# Designing a nanobody against an archaeal MIP18 family-like protein

A tryptophan in a loop just beyond a helix was the landmark of this site on the target, a MIP18 family-like domain-containing protein from Archaea. The helix offered both charged and nonpolar side chains, and a neighboring strand offered backbone hydrogen bonds.

Target sequence: MSGGAMSEKKRRASLLQVASLLKAWPEPHGQNELNIKAVDLNDGLLRIAIEPSRSQCPCCLLDLAYLRTKLAKKKGIDNVHIEVMGVPAANRWTKSLNR

Starting nanobody: EVQLVESGGGVVQPGGSLRLSCAASGSISSSAFMAWYRQAPGKQRELVALIAPGGTTDSADSVKGRFTISRVNAKDTVYLQMNSLRPEDTALYYCYMADLGLPGSPDYWGQGTLVTVSS

The predicted pose of the binder on its target:
Amino acid sequence: MSGGAMSEKKRRASLLQVASLLKAWPEPHGQNELNIKAVDLNDGLLRIAIEPSRSQCPCCLLDLAYLRTKLAKKKGIDNVHIEVMGVPAANRWTKSLNR
Amino acid sequence: EVQLVESGGGVVQPGGSLRLSCAASGSISSSAFMAWYRQAPGKQRELVALIAPGGTTDSADSVKGRFTISRVNAKDTVYLQMNSLRPEDTALYYCYMADLGLPGSPDYWGQGTLVTVSS
């Protein structure tokens, strides 16, 4: 395998793993739907933009923090940034999640 | 419930082009992960190209630079533009969709459209 092919193969594999995890996610909390606006992976940095269905939900914030932890353990992912959008406290959520 | 229908397959000469379309019977969610897979006779199904929510794409090394995935949400359609076709691209091509924002929903597959590249 060439180095370039190996790098891009890892990105595709990592994106598929992310898709699988997101598809199976909030099953423990089954009542909230994620509105996923963007998923991107570049140079090991996974960026996910999410618009929560509820504007003030402490358990939704904890759930996203746990999600970030799980994503960060996937092969090919070095860092995870979850951008929260579309709610009044979006900036505060984003800052709290990505510490 | 979503039903995916592929079209645009056919017989082309090497170096030719085809555009595959995948029409969804229902609305494609903005949280939908979409992909094209292919399966040649006697081979395992393989990923050709993917498009993530927000428009991020990637494609298999064997088709990079030649195939482009795109989506038009207003038409509930995903496309695969195939250029510089080679005999090894001969396969049954499948459209795939998973809604990343709806946990527990099924994965959706089309029935496939055949692409044959021969002189």

Residues are numbered sequentially along each chain, not by an antibody scheme. All structures and binding outcomes were computed, and none was measured.

In the starting model, the binder's CDR1 and CDR2 loops met the target strand from Ile36 to Asp40. CDR2 and the adjacent framework also reached target Glu8, Arg11 and Arg12 at one end of the helix, while CDR3 lay over target Lys23 and Trp25 at the other.

Step 1. The D58S+A98L variant was predicted to be beneficial relative to the start. In CDR2, Ser58 traded the aspartate's salt bridge with target Arg11 for a hydrogen bond to target Glu8. In CDR3, Leu98 kept the alanine's contact with target Lys23 and also reached Ala19, plausibly burying more nonpolar helix surface. Both mutations were carried forward, their separate contributions unknown.

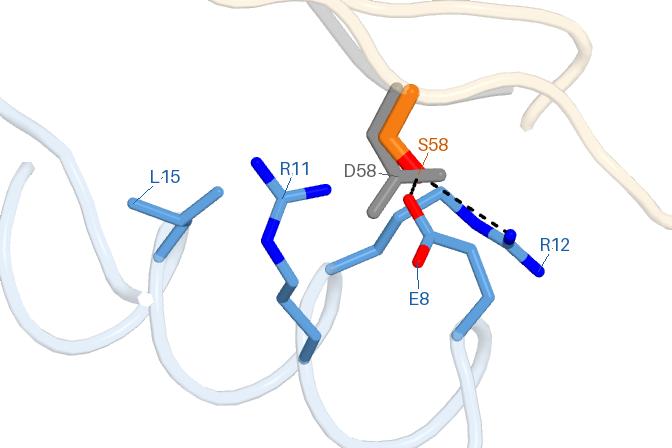
D58S beside target Glu8, Arg11 and Arg12, with the old side chain gray, the new one orange and target residues blue. In every panel, a dashed line is a polar contact in that particular model; a bond that most other predictions lack is treated as absent in the text.

Step 2. The change S31L+S59L was computed to be strongly destabilizing for binding. Ser31 in CDR1 had hydrogen-bonded to the backbone of target Ile36, and the backbone of Ser59 in CDR2 to target Arg12. The variant could not be placed reliably. Leucine's lack of a hydroxyl at position 31 was one possible cause.

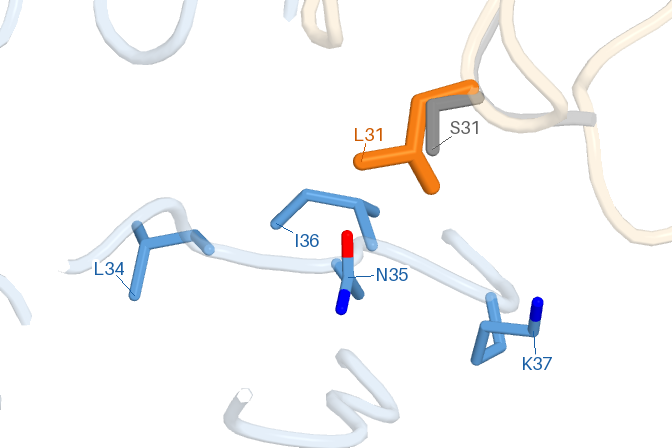
S31L laid onto the earlier pose, near target Asn35, Ile36 and Lys37.

Step 3. The model suggested that T56L+L98I left affinity lower than before. In CDR2, Leu56 rested against target Arg11 and Asp40 but lost the threonine's hydrogen bond to Asp40. Ile98 still touched target Lys23 but no longer Ala19, perhaps because isoleucine branches closer to the backbone. Either loss could have mattered.

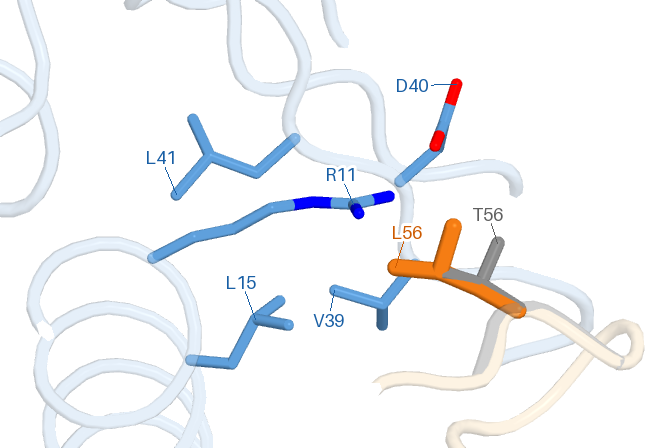
T56L with target Arg11, Val39 and Asp40.

Step 4. The predicted verdict on S58N+S59Q was highly detrimental. Ser58 had hydrogen-bonded to target Glu8, and the Ser59 backbone to target Arg12. No dependable complex emerged. Both replacements were polar but larger, suggesting limited room against the helix, although aspartate had fitted at position 58.

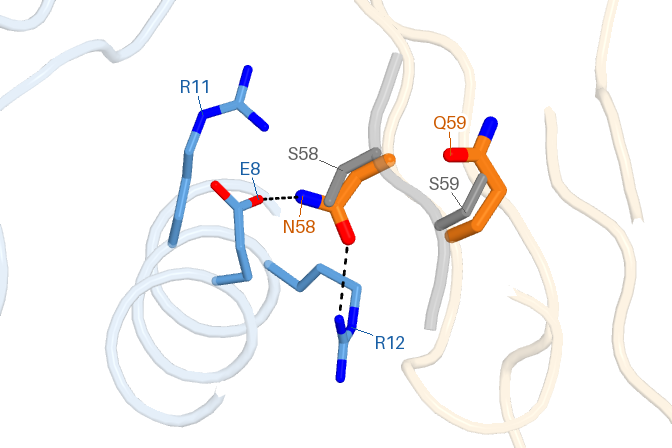
S58N+S59Q with target Glu8, Arg11 and Arg12.

Step 5. The CDR3 change L100I+G104D was modelled as destabilizing for binding. Ile100 retained the leucine's contacts with target Leu22, Lys23 and Ile36 and added Ala19. Gly104 had grazed target Lys23, whereas Asp104 found no lasting partner. Binder residues 99 and 102 lost their backbone hydrogen bonds to that lysine, so a change in loop shape may have been responsible.

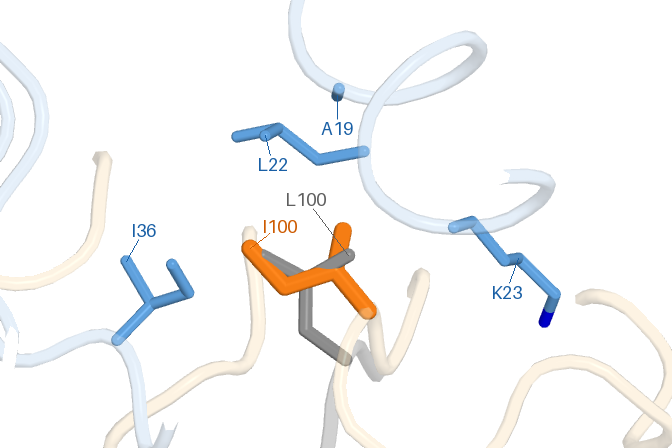
L100I among target Ala19, Leu22, Lys23 and Ile36.

Step 6. According to the model, A52F+L102S raised affinity for the target. Ala52 in CDR2 had scarcely reached target Val39, but Phe52 lay against target Leu15, Ala19 and Val39, apparently filling a nonpolar gap between helix and strand. In CDR3, Ser102 lost the leucine's backbone hydrogen bond to target Lys23 and only brushed Glu33. The contacts pointed to the phenylalanine without isolating it, and both mutations joined the best design so far.

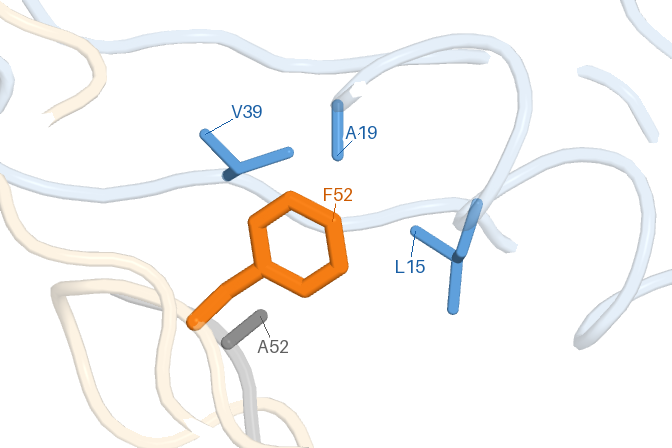
A52F with target Leu15, Ala19 and Val39.

Step 7. The P103G+D107I variant was predicted to be severely detrimental. In CDR3, Pro103 had leaned on target Trp25, and Asp107 had formed a salt bridge with target Lys23. The variant had no convincing binding mode, possibly because it gave up both a rigid ring and a complementary charge.

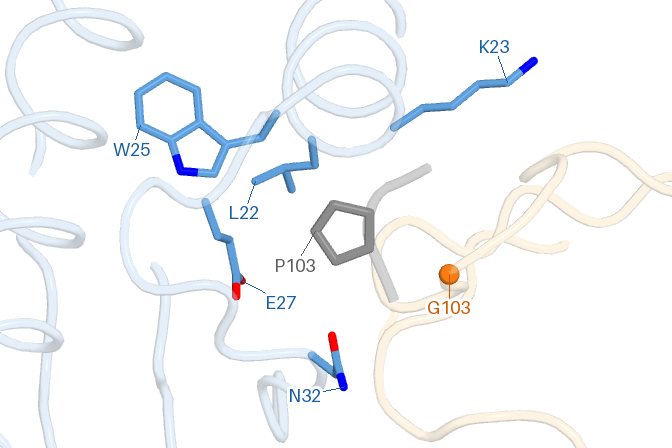
P103G laid onto the earlier pose, near target Lys23, Trp25 and Glu27.

Step 8. The change L50Y+S102H greatly destabilized binding in the prediction. Leu50 in CDR2 had contacted target Leu16, while Ser102 had made only a glancing contact with target Glu33. With no trustworthy complex to inspect, crowding of the helix by the bulkier tyrosine remained a conjecture.

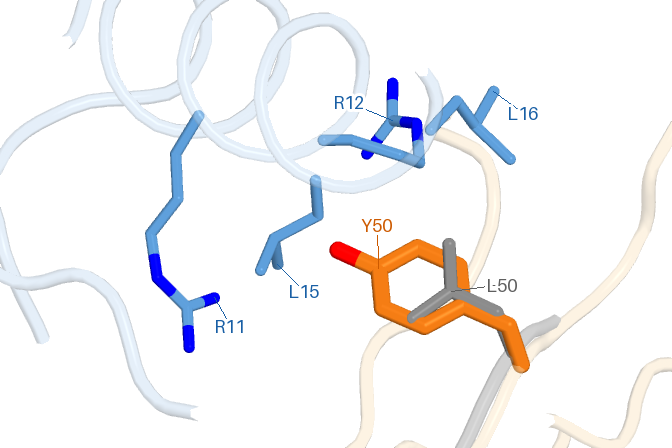
L50Y laid onto the earlier pose, near target Arg12, Leu15 and Leu16.

Step 9. The model suggested that T56N+G104S left affinity far lower. Thr56 had hydrogen-bonded to target Asp40 and the Val39 backbone, and Gly104 had shared a backbone hydrogen bond with target Lys23. The variant's placement was uncertain. Asparagine may have missed the threonine's bonding geometry, or the loop may have needed glycine's conformational freedom.

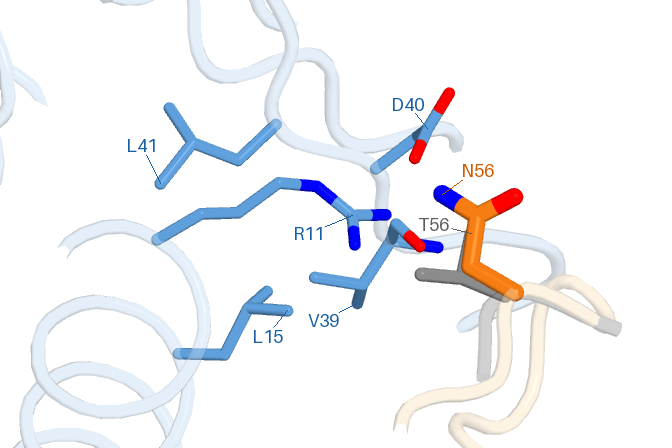
T56N laid onto the earlier pose, near target Val39 and Asp40.

Step 10. Computation rated the CDR3 variant D99P+G101F beneficial. Gly101 had made only a backbone hydrogen bond with target Leu34. Phe101 bonded instead to the backbone of target Leu22 and set its ring among target Leu22, Trp25, Glu27, Leu34, Ile36, Ile50 and Leu67. Pro99 just reached target Lys23, replacing an aspartate with no stable contact. Filling the largely nonpolar pocket probably outweighed the loss of the bonds from binder Gly104 and Asp107 to that lysine. Both mutations were kept.

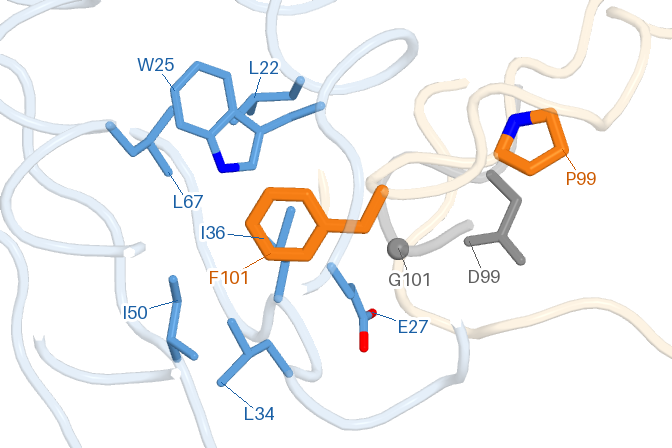
D99P+G101F with the old binder laid onto the new pose, among target Leu22, Trp25, Leu34 and Ile36.

Step 11. The change L50V+S102V was computed to be destabilizing for binding. Leu50 had covered target Leu15 and Leu16, but the shorter valine hardly reached Leu16. Ser102 had by then gained backbone hydrogen bonds to target Lys23, which Val102 lacked. Poorer packing, a shifted loop or both could have explained the decline.

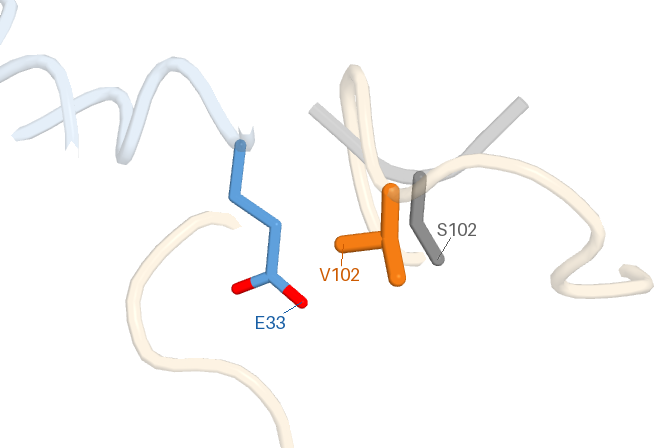
S102V with the old binder laid onto the new pose, near target Glu33.

Step 12. The predicted verdict on S102F+G104P was strongly detrimental. The Ser102 backbone had bonded to target Lys23, which Gly104 touched lightly, and the variant found no credible position. Proline restricts the backbone sharply, so it may have distorted CDR3. All three variants that replaced Gly104 fared poorly, though each carried a second mutation.

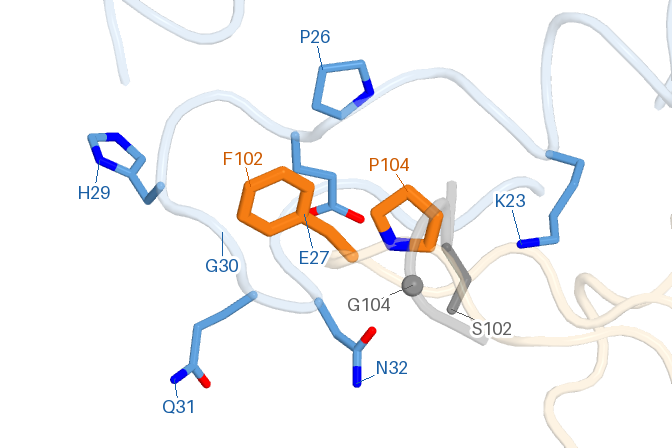
S102F+G104P laid onto the earlier pose, near target Lys23, Pro26 and Glu27.

Step 13. The model suggested that S58D+F101G, which restored two starting residues, lowered affinity. Asp58 regained its salt bridge with target Arg11 in place of the serine's hydrogen bonds to target Glu8 and Arg12. Gly101 bonded to the backbone of target Leu22 and Leu34 but left the pocket empty. This agreed with steps 1 and 10 without separating the two positions.

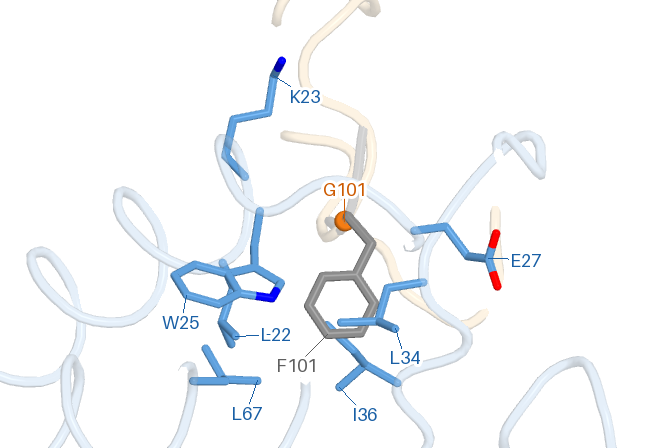
F101G among target Leu22, Trp25, Leu34 and Ile36.

Step 14. The CDR3 change L100P+S105L was modelled as highly destabilizing for binding. Leu100 had nestled among target Ala19, Leu22, Lys23 and Ile36, and the Ser105 backbone had bonded to that lysine. No reliable arrangement was obtained. Proline could have both reduced the packing and bent the loop beside binder Phe101.

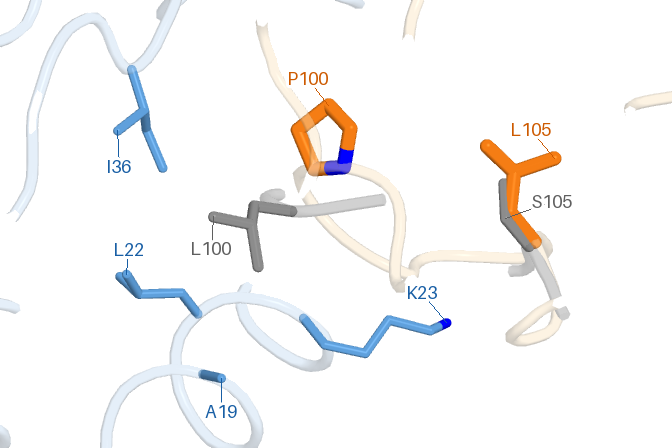
L100P+S105L laid onto the earlier pose, near target Ala19, Leu22, Lys23 and Ile36.

Step 15. In the model, P99Q+S102Y left affinity about where it was. Gln99, like the proline, only skimmed target Lys23. Tyr102 preserved the bond to that lysine's backbone and added a contact with target Gln31. Both positions therefore seemed able to accept quite different side chains. The best design so far was unchanged.

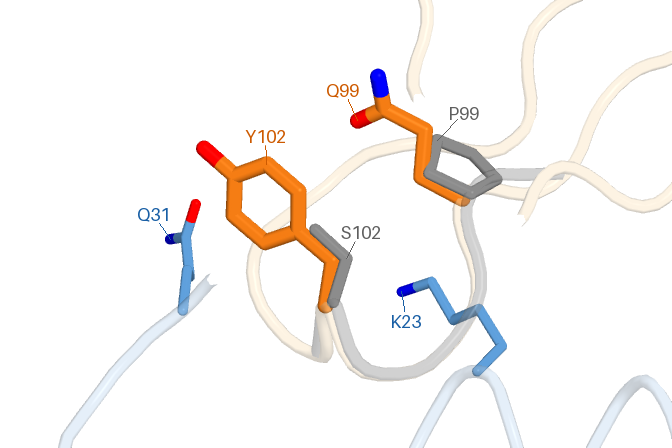
P99Q+S102Y with target Lys23 and Gln31.

Step 16. The L98E+L100W variant was predicted to be very detrimental. Both leucines had lain against target Ala19 and Lys23, with Leu100 also meeting target Leu22 and Ile36. The complex became too uncertain to interpret. A charge on nonpolar surface and an oversized ring were both plausible causes.

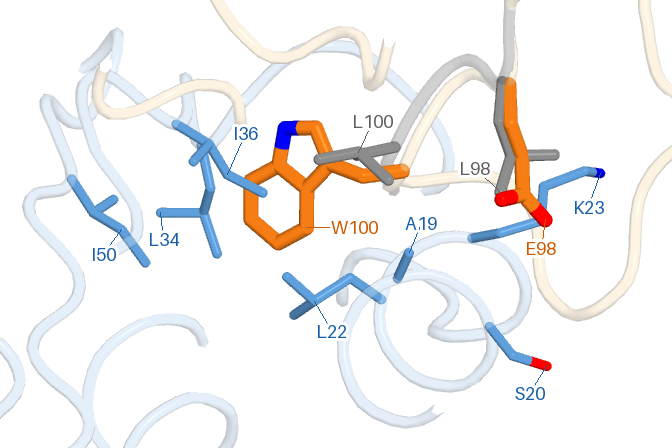
L98E+L100W laid onto the earlier pose, near target Ala19, Leu22, Lys23 and Ile36.

Step 17. The change L50K+S102A was computed to destabilize binding severely, leaving no well-defined complex. Leu50 had contacted target Leu15 and Leu16, a nonpolar patch likely to suit lysine poorly. Ser102 had held target Lys23 through backbone atoms that alanine also has, so suspicion fell mainly on position 50.

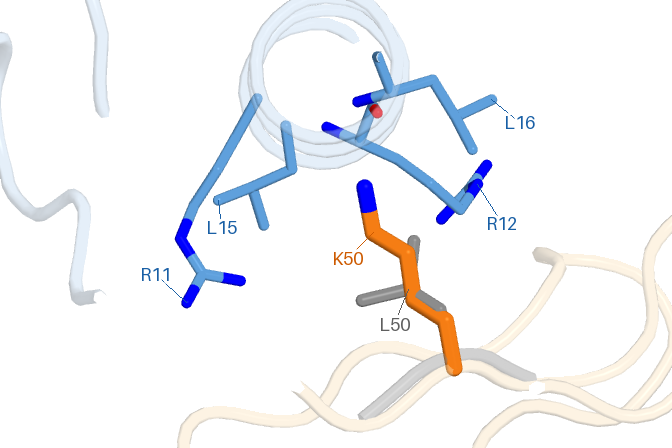
L50K laid onto the earlier pose, near target Arg12, Leu15 and Leu16.

Step 18. The model suggested that T57I+L98D left affinity much lower, with the binder docked differently. In CDR2, Ile57 lost the threonine's backbone hydrogen bond to target Arg11 and had no consistent partner. Asp98 left the leucine's place at target Ala19 and Lys23 and only grazed target His81. As in step 16, an acidic side chain may have been unsuited to that surface.

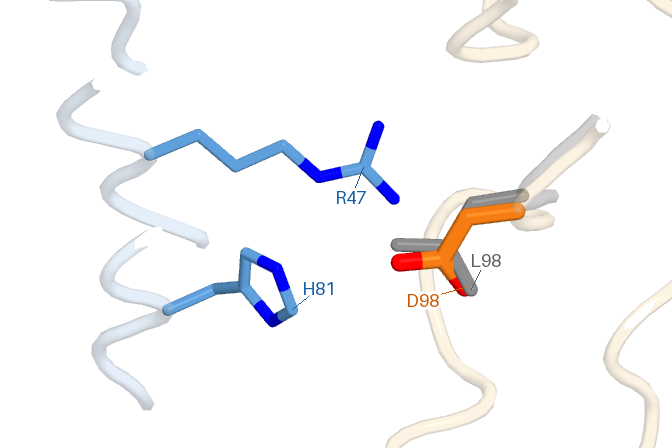
L98D with the old binder laid onto the new pose, near target Arg47 and His81.

The best design overall came from step 10 and carried A52F+D58S+A98L+D99P+G101F+L102S. It was predicted to bind far better than the starting nanobody, with a confidently modelled interface.

Final sequence: EVQLVESGGGVVQPGGSLRLSCAASGSISSSAFMAWYRQAPGKQRELVALIFPGGTTSSADSVKGRFTISRVNAKDTVYLQMNSLRPEDTALYYCYMLPLFSPGSPDYWGQGTLVTVSS

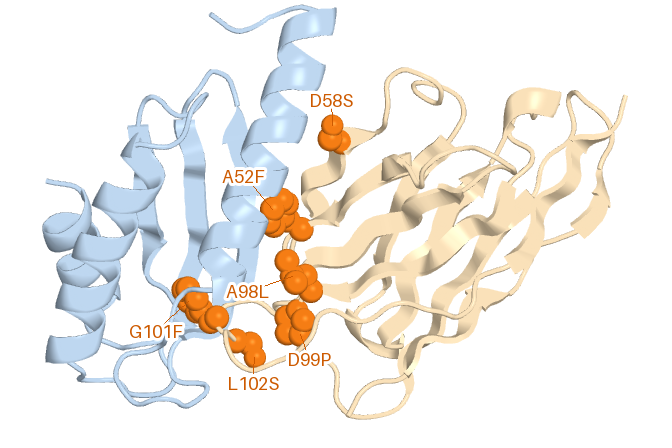
The final complex, with the target pale blue, the binder pale orange and the side chains that differ from the start as orange spheres.

The predictions favored a binder with a closely fitted nonpolar center. It had phenylalanine at 101 in the pocket beside target Trp25, phenylalanine at 52 between helix and strand, and leucines at 50, 98 and 100 along the helix. Around this center they favored small hydroxyl-bearing residues: Ser31 and Thr56 against the target strand, and Ser58 facing target Glu8 and Arg12. They also favored a CDR3 that kept Pro103 on target Trp25, retained Gly104 and offered its backbone to target Lys23, with more latitude at binder positions 99 and 102.

Because mutations came in pairs, the warnings for single positions were inferences. The predictions argued against charge at binder positions 50 and 98, replacing the three leucines with differently shaped side chains, altering Pro103 or Gly104, and enlarging the small polar residues at the rim.